# Mutations at a nanobody interface with a clostridial DUF488 protein

A largely helical surface that mixes arginines and glutamates with aromatic and aliphatic side chains sets a binder two competing tasks. It must cover the nonpolar groups while compensating the charged ones for any water they lose. The site examined here, on a DUF488 domain-containing protein from Clostridia, posed this problem to a nanobody. All structures and binding effects were model predictions, and experiments might show otherwise.

Target sequence: MLKVYTAPMNYNGDKKTLDVTVKSGEETFAPTWAMVMKTKKGEMSWAEYKKKYYEKMRESYRQNRERWQDLLEQEEIVLLCYCSSPESCHRRLLADMLVEAGAEYRGELAGGSEGNSNSRSNM

Starting nanobody sequence: EVKLVESGGGLVQPGGSLRLSCAASGSITRLSLMGWYRQTPGKQRDLVADILGNVFLAYGDSVKGRFTISRDNTKNTVYLQMNSLKPEDTAVYYCYGLSYDNQHYWGQGTQVTVSS

The predicted pose of the binder on its target:
């Protein structure tokens, strides 16, 4: 079962990361450049952004289903993006979609942290 | 543990339709992915269609626009509606499931034969 974290781009901990940005990340999981530009111009609401991002992710699955399956088979992943908070960020939208597909969301990690957010020893 | 049982296969003429069903016994809520593969003698199983969660659908290129996958969680069942059937669709069709803990499940298969 995949454990999913979210973090800002300056995350420097020891967990495996996945950059989901348009600029530097994997296209399979990134929004489109058009979505980023319209958001910067104030031409797209968060509700519209969510809808477009989910549509892109559904298409991404149809085109690259093996990459989605490879991701879901990992033990853990930290989704990275430039937003300071996950509340209005596609990294959280992607985390929610992965949970619907069988992952567990473990929360947001701080940028610049070397510590773990959780471990088996908490049990 | 999950058991997958297919039904709905058979003989049909070209241009006809069939609906396959796959019932899961045990806890279907523990399957993240359900789908259908098909196999002809001497070849590997090929993806026909799958559904991940309730939102992600994929189809093999040769069946796009003709086949539709759907899932009914209240009946623990996945369906494959096959329209405009062609002789090249003749195969054994296998139900497939992937659990949230990455266990793979296969049905026993159901024969679909499309011939004049």
């Amino acid at each position: 079962m995949l454990k999913v974290y979210t973090a800002p781009m300056n995350y420097n901990g020891d967990k495996k990361t996945l950059d989901v940005t348009v600029k530097s990340g994997e296209e399979t999981f990134a929004p489109t450049w058009a979505m980023v530009m319209k958001t910067k111009k104030g031409e797209m609401s968060w509700a519209e952004y969510k809808k477009k991002y989910y549509e892109k992710m559904r298409e991404s699955y149809r085109q690259n289903r093996e990459r989605w399956q490879d991701l879901l088979e990992q033990e853990e992943i930290v989704l990275l993006c430039y937003c300071s908070s996950p509340e209005s960020c596609h990294r959280r939208l992607l985390a929610d979609m992965l949970v619907e597909a069988g992952a567990e969301y473990r929360g947001e990690l701080a940028g610049g942290s070397e510590g773990n957010s959780n471990s088996r020893s908490n049990m | 543990e999950v058991k997958l049982v297919e039904s709905g296969g058979g003989l049909v003429q070209p241009g006809g339709s069939l609906r396959l069903s796959c019932a899961a016994s045990g806890s279907i809520t523990r399957l993240s992915l359900m789908g259908w593969y098909r196999q002809t003698p001497g070849k590997q199983r090929d993806l026909v269609a799958d559904i991940l969660g309730n939102v992600f659908l994929a189809y093999g290129d040769s069946v796009k626009g003709r086949f539709t996958i759907s899932r009914d969680n209240t009946k623990n069942t996945v369906y494959l509606q096959m329209n405009s059937l062609k002789p090249e669709d003749t195969a054994v069709y296998y139900c497939y499931g992937l659990s949230y803990d990455n266990q793979h499940y296969w049905g026993q298969g159901t024969q679909v034969t499309v011939s004049s």

Residues were numbered sequentially along each chain, without an antibody numbering scheme. Mutations always refer to the binder. Each design was built from and compared with the current lead, initially the starting nanobody.

## CDR2 and the helical face

Design 1 carried L57T, at a CDR2 leucine that only grazed target Y61 and R62. The variant was predicted to be neither a stronger nor a weaker binder, and the current lead was kept. Threonine made the same marginal contacts, suggesting that this side chain contributed little.

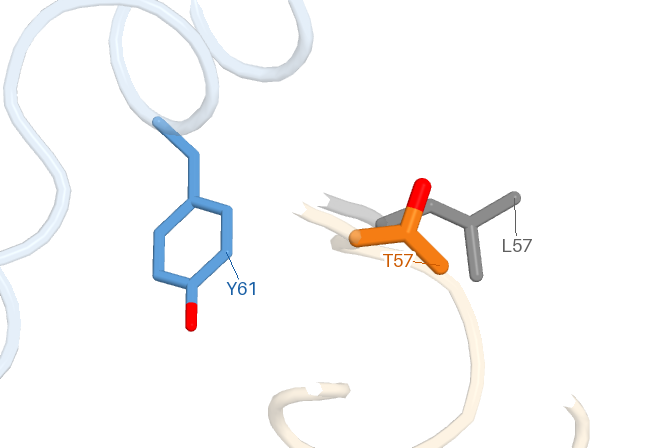
L57T near target Y61, with the old side chain in gray, the new one in orange and target residues in blue. Here and below, any dashes link polar atoms that lie close in one sampled model; the text follows the consensus of the predictions, so the two can differ.

Design 2 combined D50Y and N54H in CDR2. Binder D50 had formed a hydrogen bond to target Y61 and a salt bridge with target R65, while binder N54 had brushed target E100. With both mutations introduced, predicted affinity fell, and the pair was dropped. The variant could not be placed reliably on the target. Losing the carboxylate opposite the arginine was a plausible cause, although the two mutations were not separated.

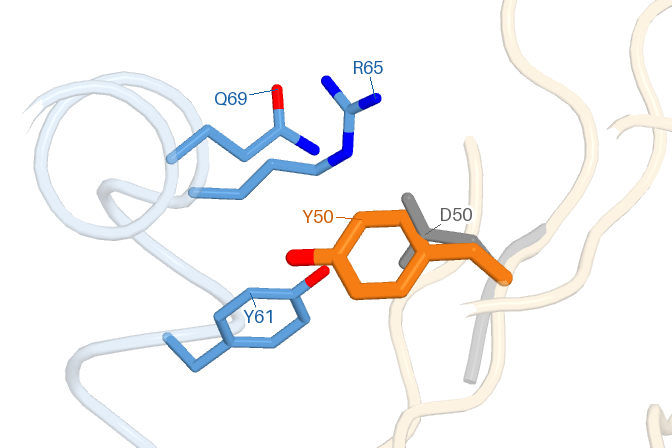
D50Y near target Y61, R65 and Q69, with the variant superimposed on the earlier design's pose.

Design 3 introduced A58E, at a CDR2 alanine that rested against target Y61. The binder was expected to bind less tightly, and alanine was retained. No dependable binding geometry emerged, but a long, charged side chain may have fitted poorly where a methyl group had met the aromatic ring.

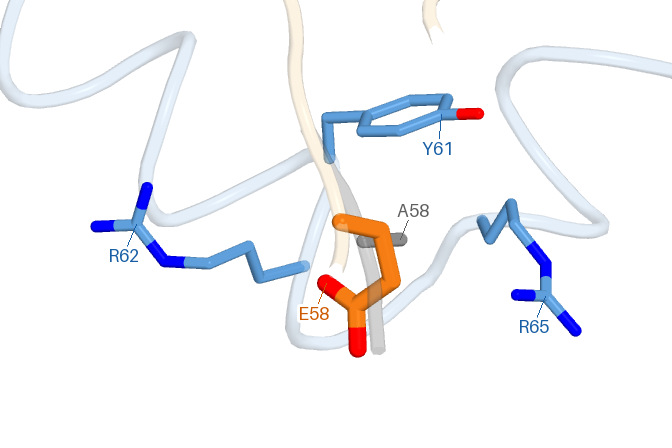
A58E beside target Y61, R62 and R65.

## The CDR2 turn and CDR3

Design 4 paired V55I in CDR2 with Y100V in CDR3. Binder V55 had lain against target E100, and binder Y100 against target A101 and G102. In silico, the pair looked like a large improvement, and it became the current lead. Binder I55 reached target M97 as well as E100. Binder V100 contacted target G102 and formed a main-chain-to-main-chain hydrogen bond with target M1. Removing the ring may have let CDR3 approach the target's N terminus, while isoleucine may have added nonpolar contact, but neither mutation could be credited alone.

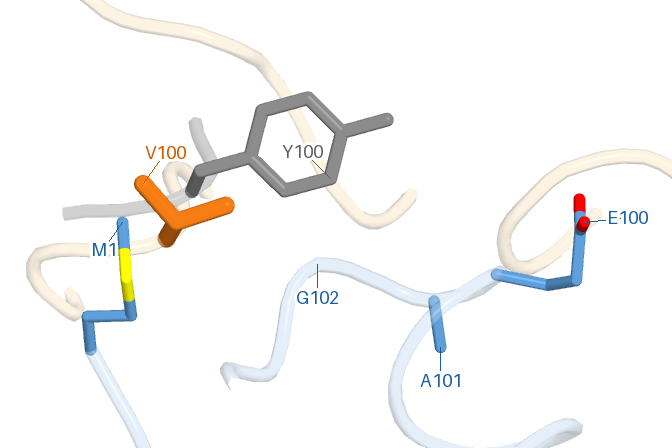
Y100V among target M1, E100, A101 and G102.

Design 5 carried F56W. This CDR2 phenylalanine had nestled among target M57, R58, Y61, W68 and M97. According to the prediction, the mutation made the binder far worse at holding the target, and it was discarded. Tryptophan kept contact with target R58 and M97 and reached target Y54, but lost the other neighbors. Binder I55 also parted from target M97. The pocket apparently accommodated a phenyl ring but could not seat the larger indole in the same way.

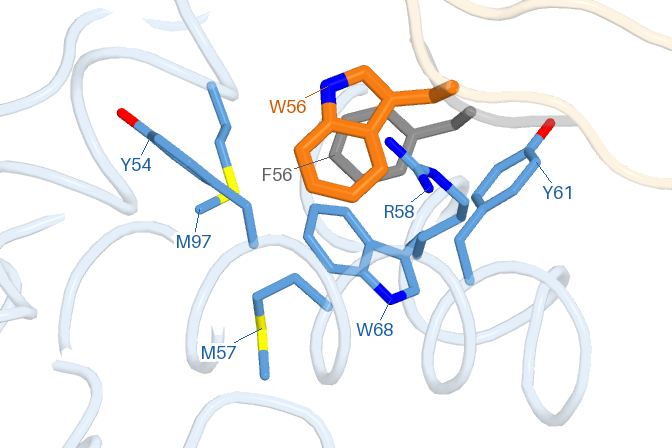
F56W with target Y54, M57, R58, Y61, W68 and M97.

Design 6 introduced N54S, at a CDR2 asparagine with no persistent target contact in the current lead. The variant was predicted to be the stronger binder and became the current lead. Serine hydrogen-bonded to target E100 through both its backbone and its side chain. Elsewhere, binder L52 met target W68, the binder I55 backbone bonded to target R58, and binder Y96 bonded to target Q69, although I55 lost contact with target E100. A hydroxyl close to the backbone probably suited the glutamate better than the longer amide had.

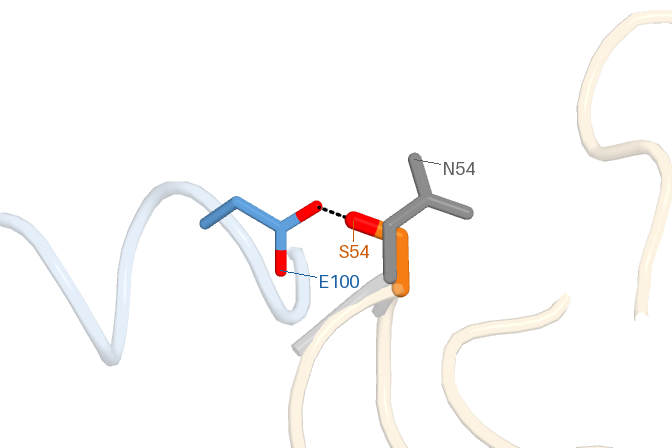
N54S beside target E100.

Design 7 carried N102L in CDR3, where the asparagine had lain against target E73 and hydrogen-bonded to its backbone. With leucine introduced, computed affinity fell, so asparagine was kept. Leucine still touched target E73 but could not supply the hydrogen bond, which probably explained the decline. Contacts from binder L52, I55 and L98 to target W68, R58 and Q69, respectively, also disappeared.

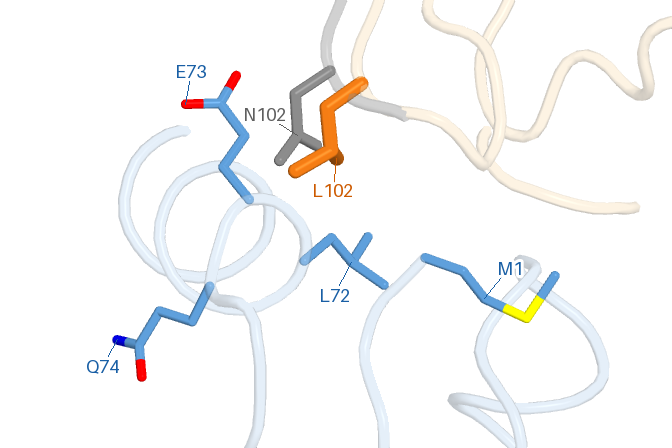
N102L with target M1, L72, E73 and Q74.

## Around the charged side chains

Design 8 combined D50G and S54R. Binder D50 had engaged target Y61 and R65, and binder S54 had bonded to target E100. The binder was expected to bind far less tightly, and neither mutation was carried forward. Binder R54 kept the backbone hydrogen bond and formed a salt bridge with target E100, which binder I55 touched again. Glycine, however, made no lasting contact. Binder framework residues Y37 and L47 both lost target R65, and binder R30 lost its bond to the target E100 backbone. The collapse of the contacts around R65 suggested that removing the aspartate was costly, though a penalty from arginine could not be excluded.

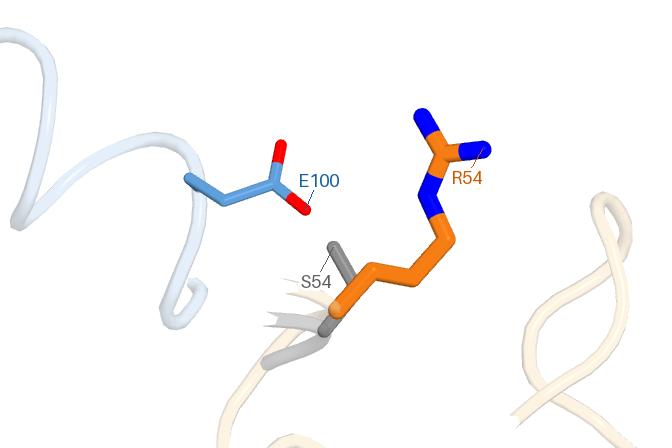
S54R beside target E100.

Design 9 introduced L57V, at the leucine that skimmed target Y61 and R62. The computed effect on binding was negligible, and the current lead stood. Valine remained just as peripheral, consistent with a tolerant position. Binder R30 gained contact with target G102, while the binder I55 backbone lost its bond to target R58.

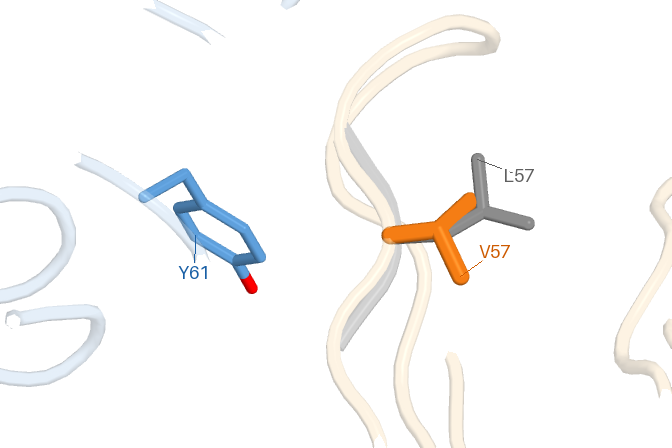
L57V near target Y61.

Design 10 carried L98K in CDR3, where leucine had rested against target Q69. According to the prediction, lysine made the binder better at holding the target, and this design became the current lead. Binder K98 formed a salt bridge with target E73, and binder D50 gained a hydrogen bond to target Q69. The contacts from binder L52, I55 and Y96 to target W68, R58 and Q69, respectively, were lost. A flexible cation probably matched this polar, acidic patch well enough to outweigh those losses.

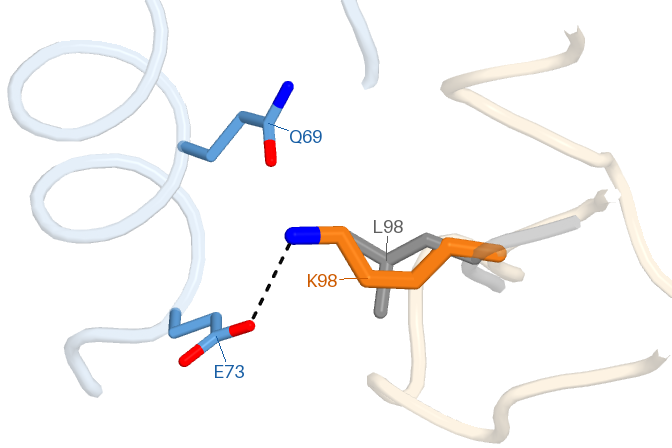
L98K with target Q69 and E73.

Design 11 introduced I55E, at an isoleucine that by then only brushed target R58, M97 and E100. The variant was predicted to be neither stronger nor weaker as a binder, and isoleucine stayed. Glutamate formed a salt bridge with target R58, but binder N102 lost its hydrogen bond to the target E73 backbone. That loss, or the cost of stripping water from the charges, may have offset the new ion pair.

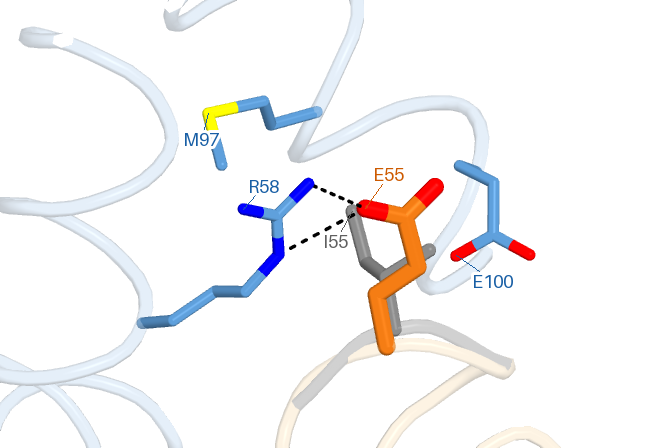
I55E with target R58, M97 and E100.

Design 12 paired D50W with the CDR3 mutation D101V. Binder D50 had bonded to target Y61, Q69 and R65, whereas binder D101 had made only glancing contact with target M1. With the pair introduced, predicted affinity fell sharply, and both were rejected. The model found no reliable arrangement of the complex. A bulky indole in place of a well-connected carboxylate was the likelier cause, although this was not isolated.

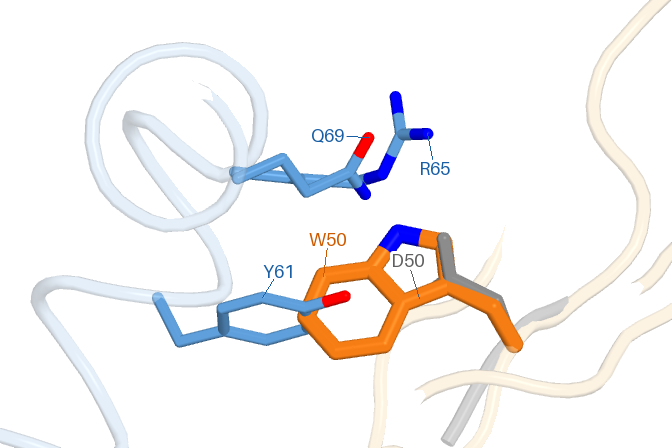
D50W near target Y61, R65 and Q69, with the variant superimposed on the earlier design's pose.

Design 13 placed A58E in the current lead, where the alanine still lay against target Y61. The binder was expected to bind far less tightly, and the mutation was set aside. Glutamate leaned against target R65 and formed a salt bridge with it, but binder Y37 and L47 lost that arginine, and binder L33 lost target Q69. The added carboxylate may have drawn R65 away from its existing partners, trading an organized network for an ion pair.

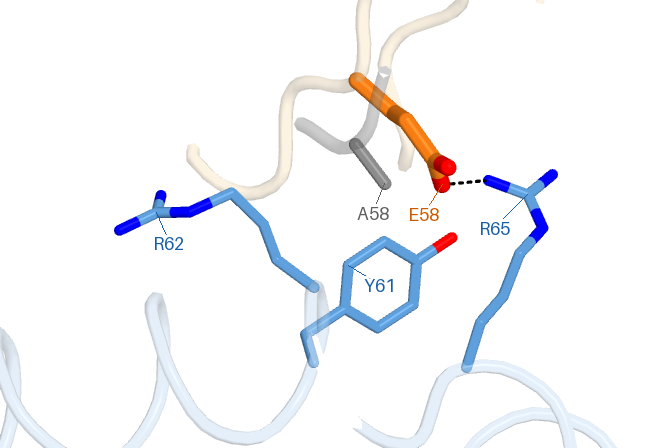
A58E with target Y61, R62 and R65.

Design 14 combined G53R in CDR2 with V100H in CDR3. Binder G53 had grazed target E100 and A101, while binder V100 had contacted target M1 and G102 and shared a main-chain hydrogen bond with M1. In silico, the pair looked like a large setback, and the current lead was kept. Arginine lay against target E100 and bonded to its backbone, but histidine retained only target G102. Binder K98 replaced binder L33 and D50 at target Q69, D50 pressed against target R65, and binder L52 lost target L72. Like tyrosine, histidine lacked the bond to M1, suggesting that rings fitted poorly there, although the arginine may also have been responsible.

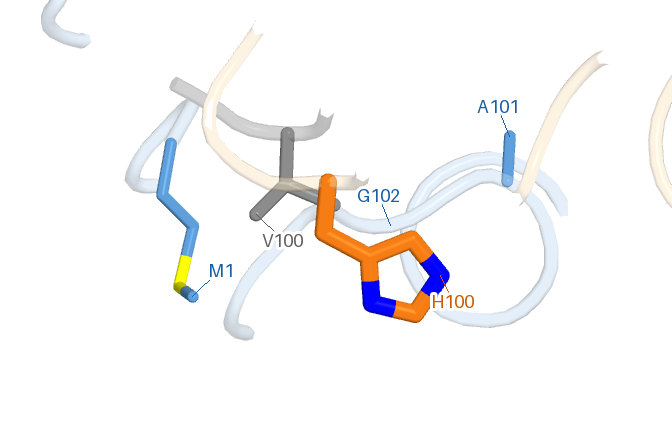
V100H with target M1, A101 and G102.

## CDR2 and CDR1 at the rim

Design 15 paired S54T with L57I. Binder S54 had hydrogen-bonded to target E100, and binder L57 had skimmed target Y61 and R62. According to the prediction, the binder was no better or worse at holding the target, and the pair was not adopted. Threonine preserved serine's hydrogen bonding and added close contact with E100, while isoleucine stayed marginal. Keeping the hydroxyl probably conserved what mattered.

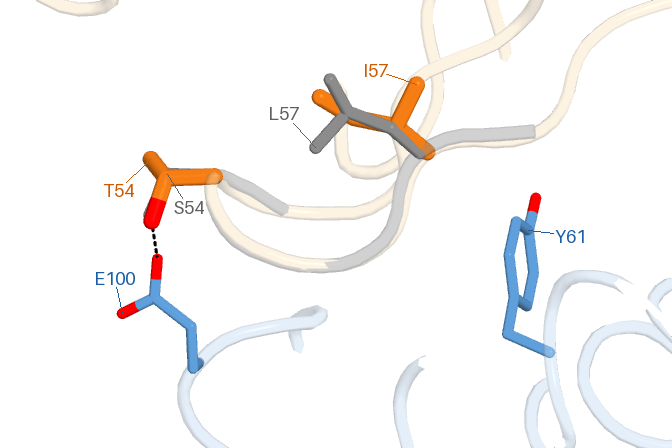
S54T and L57I with target Y61 and E100.

Design 16 carried R30I in CDR1, where arginine had hydrogen-bonded to the target E100 backbone. The variant was predicted to bind about as strongly as the current lead, which was retained. Isoleucine made no sustained target contact, implying that the arginine's bond had been worth little.

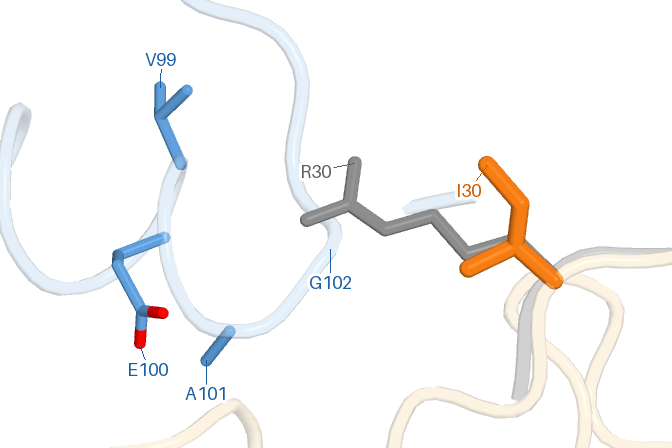
R30I near target V99, E100, A101 and G102.

Design 17 introduced R30G, removing the same arginine from beside the target E100 backbone. Computed affinity held steady, and the current lead was unchanged. Glycine likewise made no lasting contact. A hydrogen bond from a flexible side chain at the rim may have offered little advantage over water.

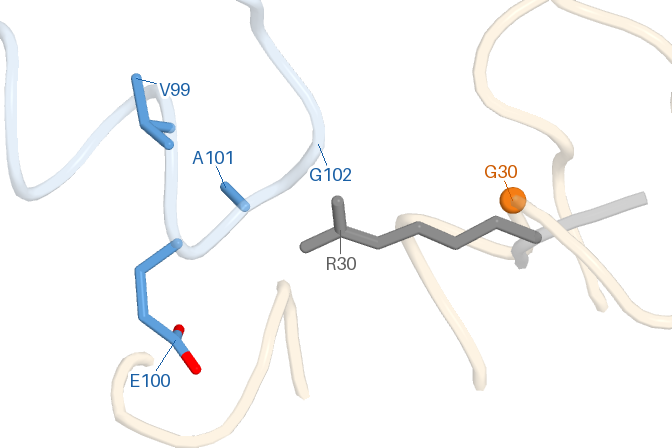
R30G near target V99, E100, A101 and G102.

## The assembled interface

The best overall was design 10, carrying N54S, V55I, L98K and Y100V. It was predicted to bind far better than the starting nanobody, and its interface was modelled with confidence.

Final nanobody sequence: EVKLVESGGGLVQPGGSLRLSCAASGSITRLSLMGWYRQTPGKQRDLVADILGSIFLAYGDSVKGRFTISRDNTKNTVYLQMNSLKPEDTAVYYCYGKSVDNQHYWGQGTQVTVSS

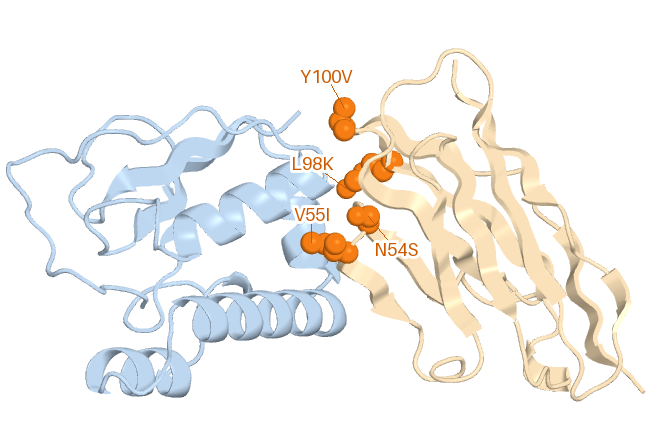
The final complex, with the target in pale blue, the binder in pale orange and side chains that differ from the start as orange spheres.

## What this target wants from a binder

The predictions favored a core with phenylalanine at binder position 56, in the pocket lined by target M57, R58, Y61, W68 and M97, and a small alanine at binder 58 against target Y61. Binder L52, never varied, covered target Y61, L72 and A101. They also favored keeping binder D50 on target R65, supported by binder Y37 and L47. Every design that replaced this aspartate was predicted to bind worse, though each carried a second mutation.

Around that core, the predictions favored a small hydroxyl side chain at binder 54 for target E100, and lysine at binder 98 and asparagine at binder 102 for target E73. Valine at binder 100, gained together with isoleucine at 55, accompanied main-chain pairing with target M1. Binder positions 30, 55 and 57 tolerated the alternatives tried in their place.

The predictions disfavored tryptophan at binder 56, glutamate at 58, leucine at 102 and, less certainly, rings at 100. New salt bridges were favored only where they answered an available charge without disrupting the contacts around target R65, and even there a gain was not assured.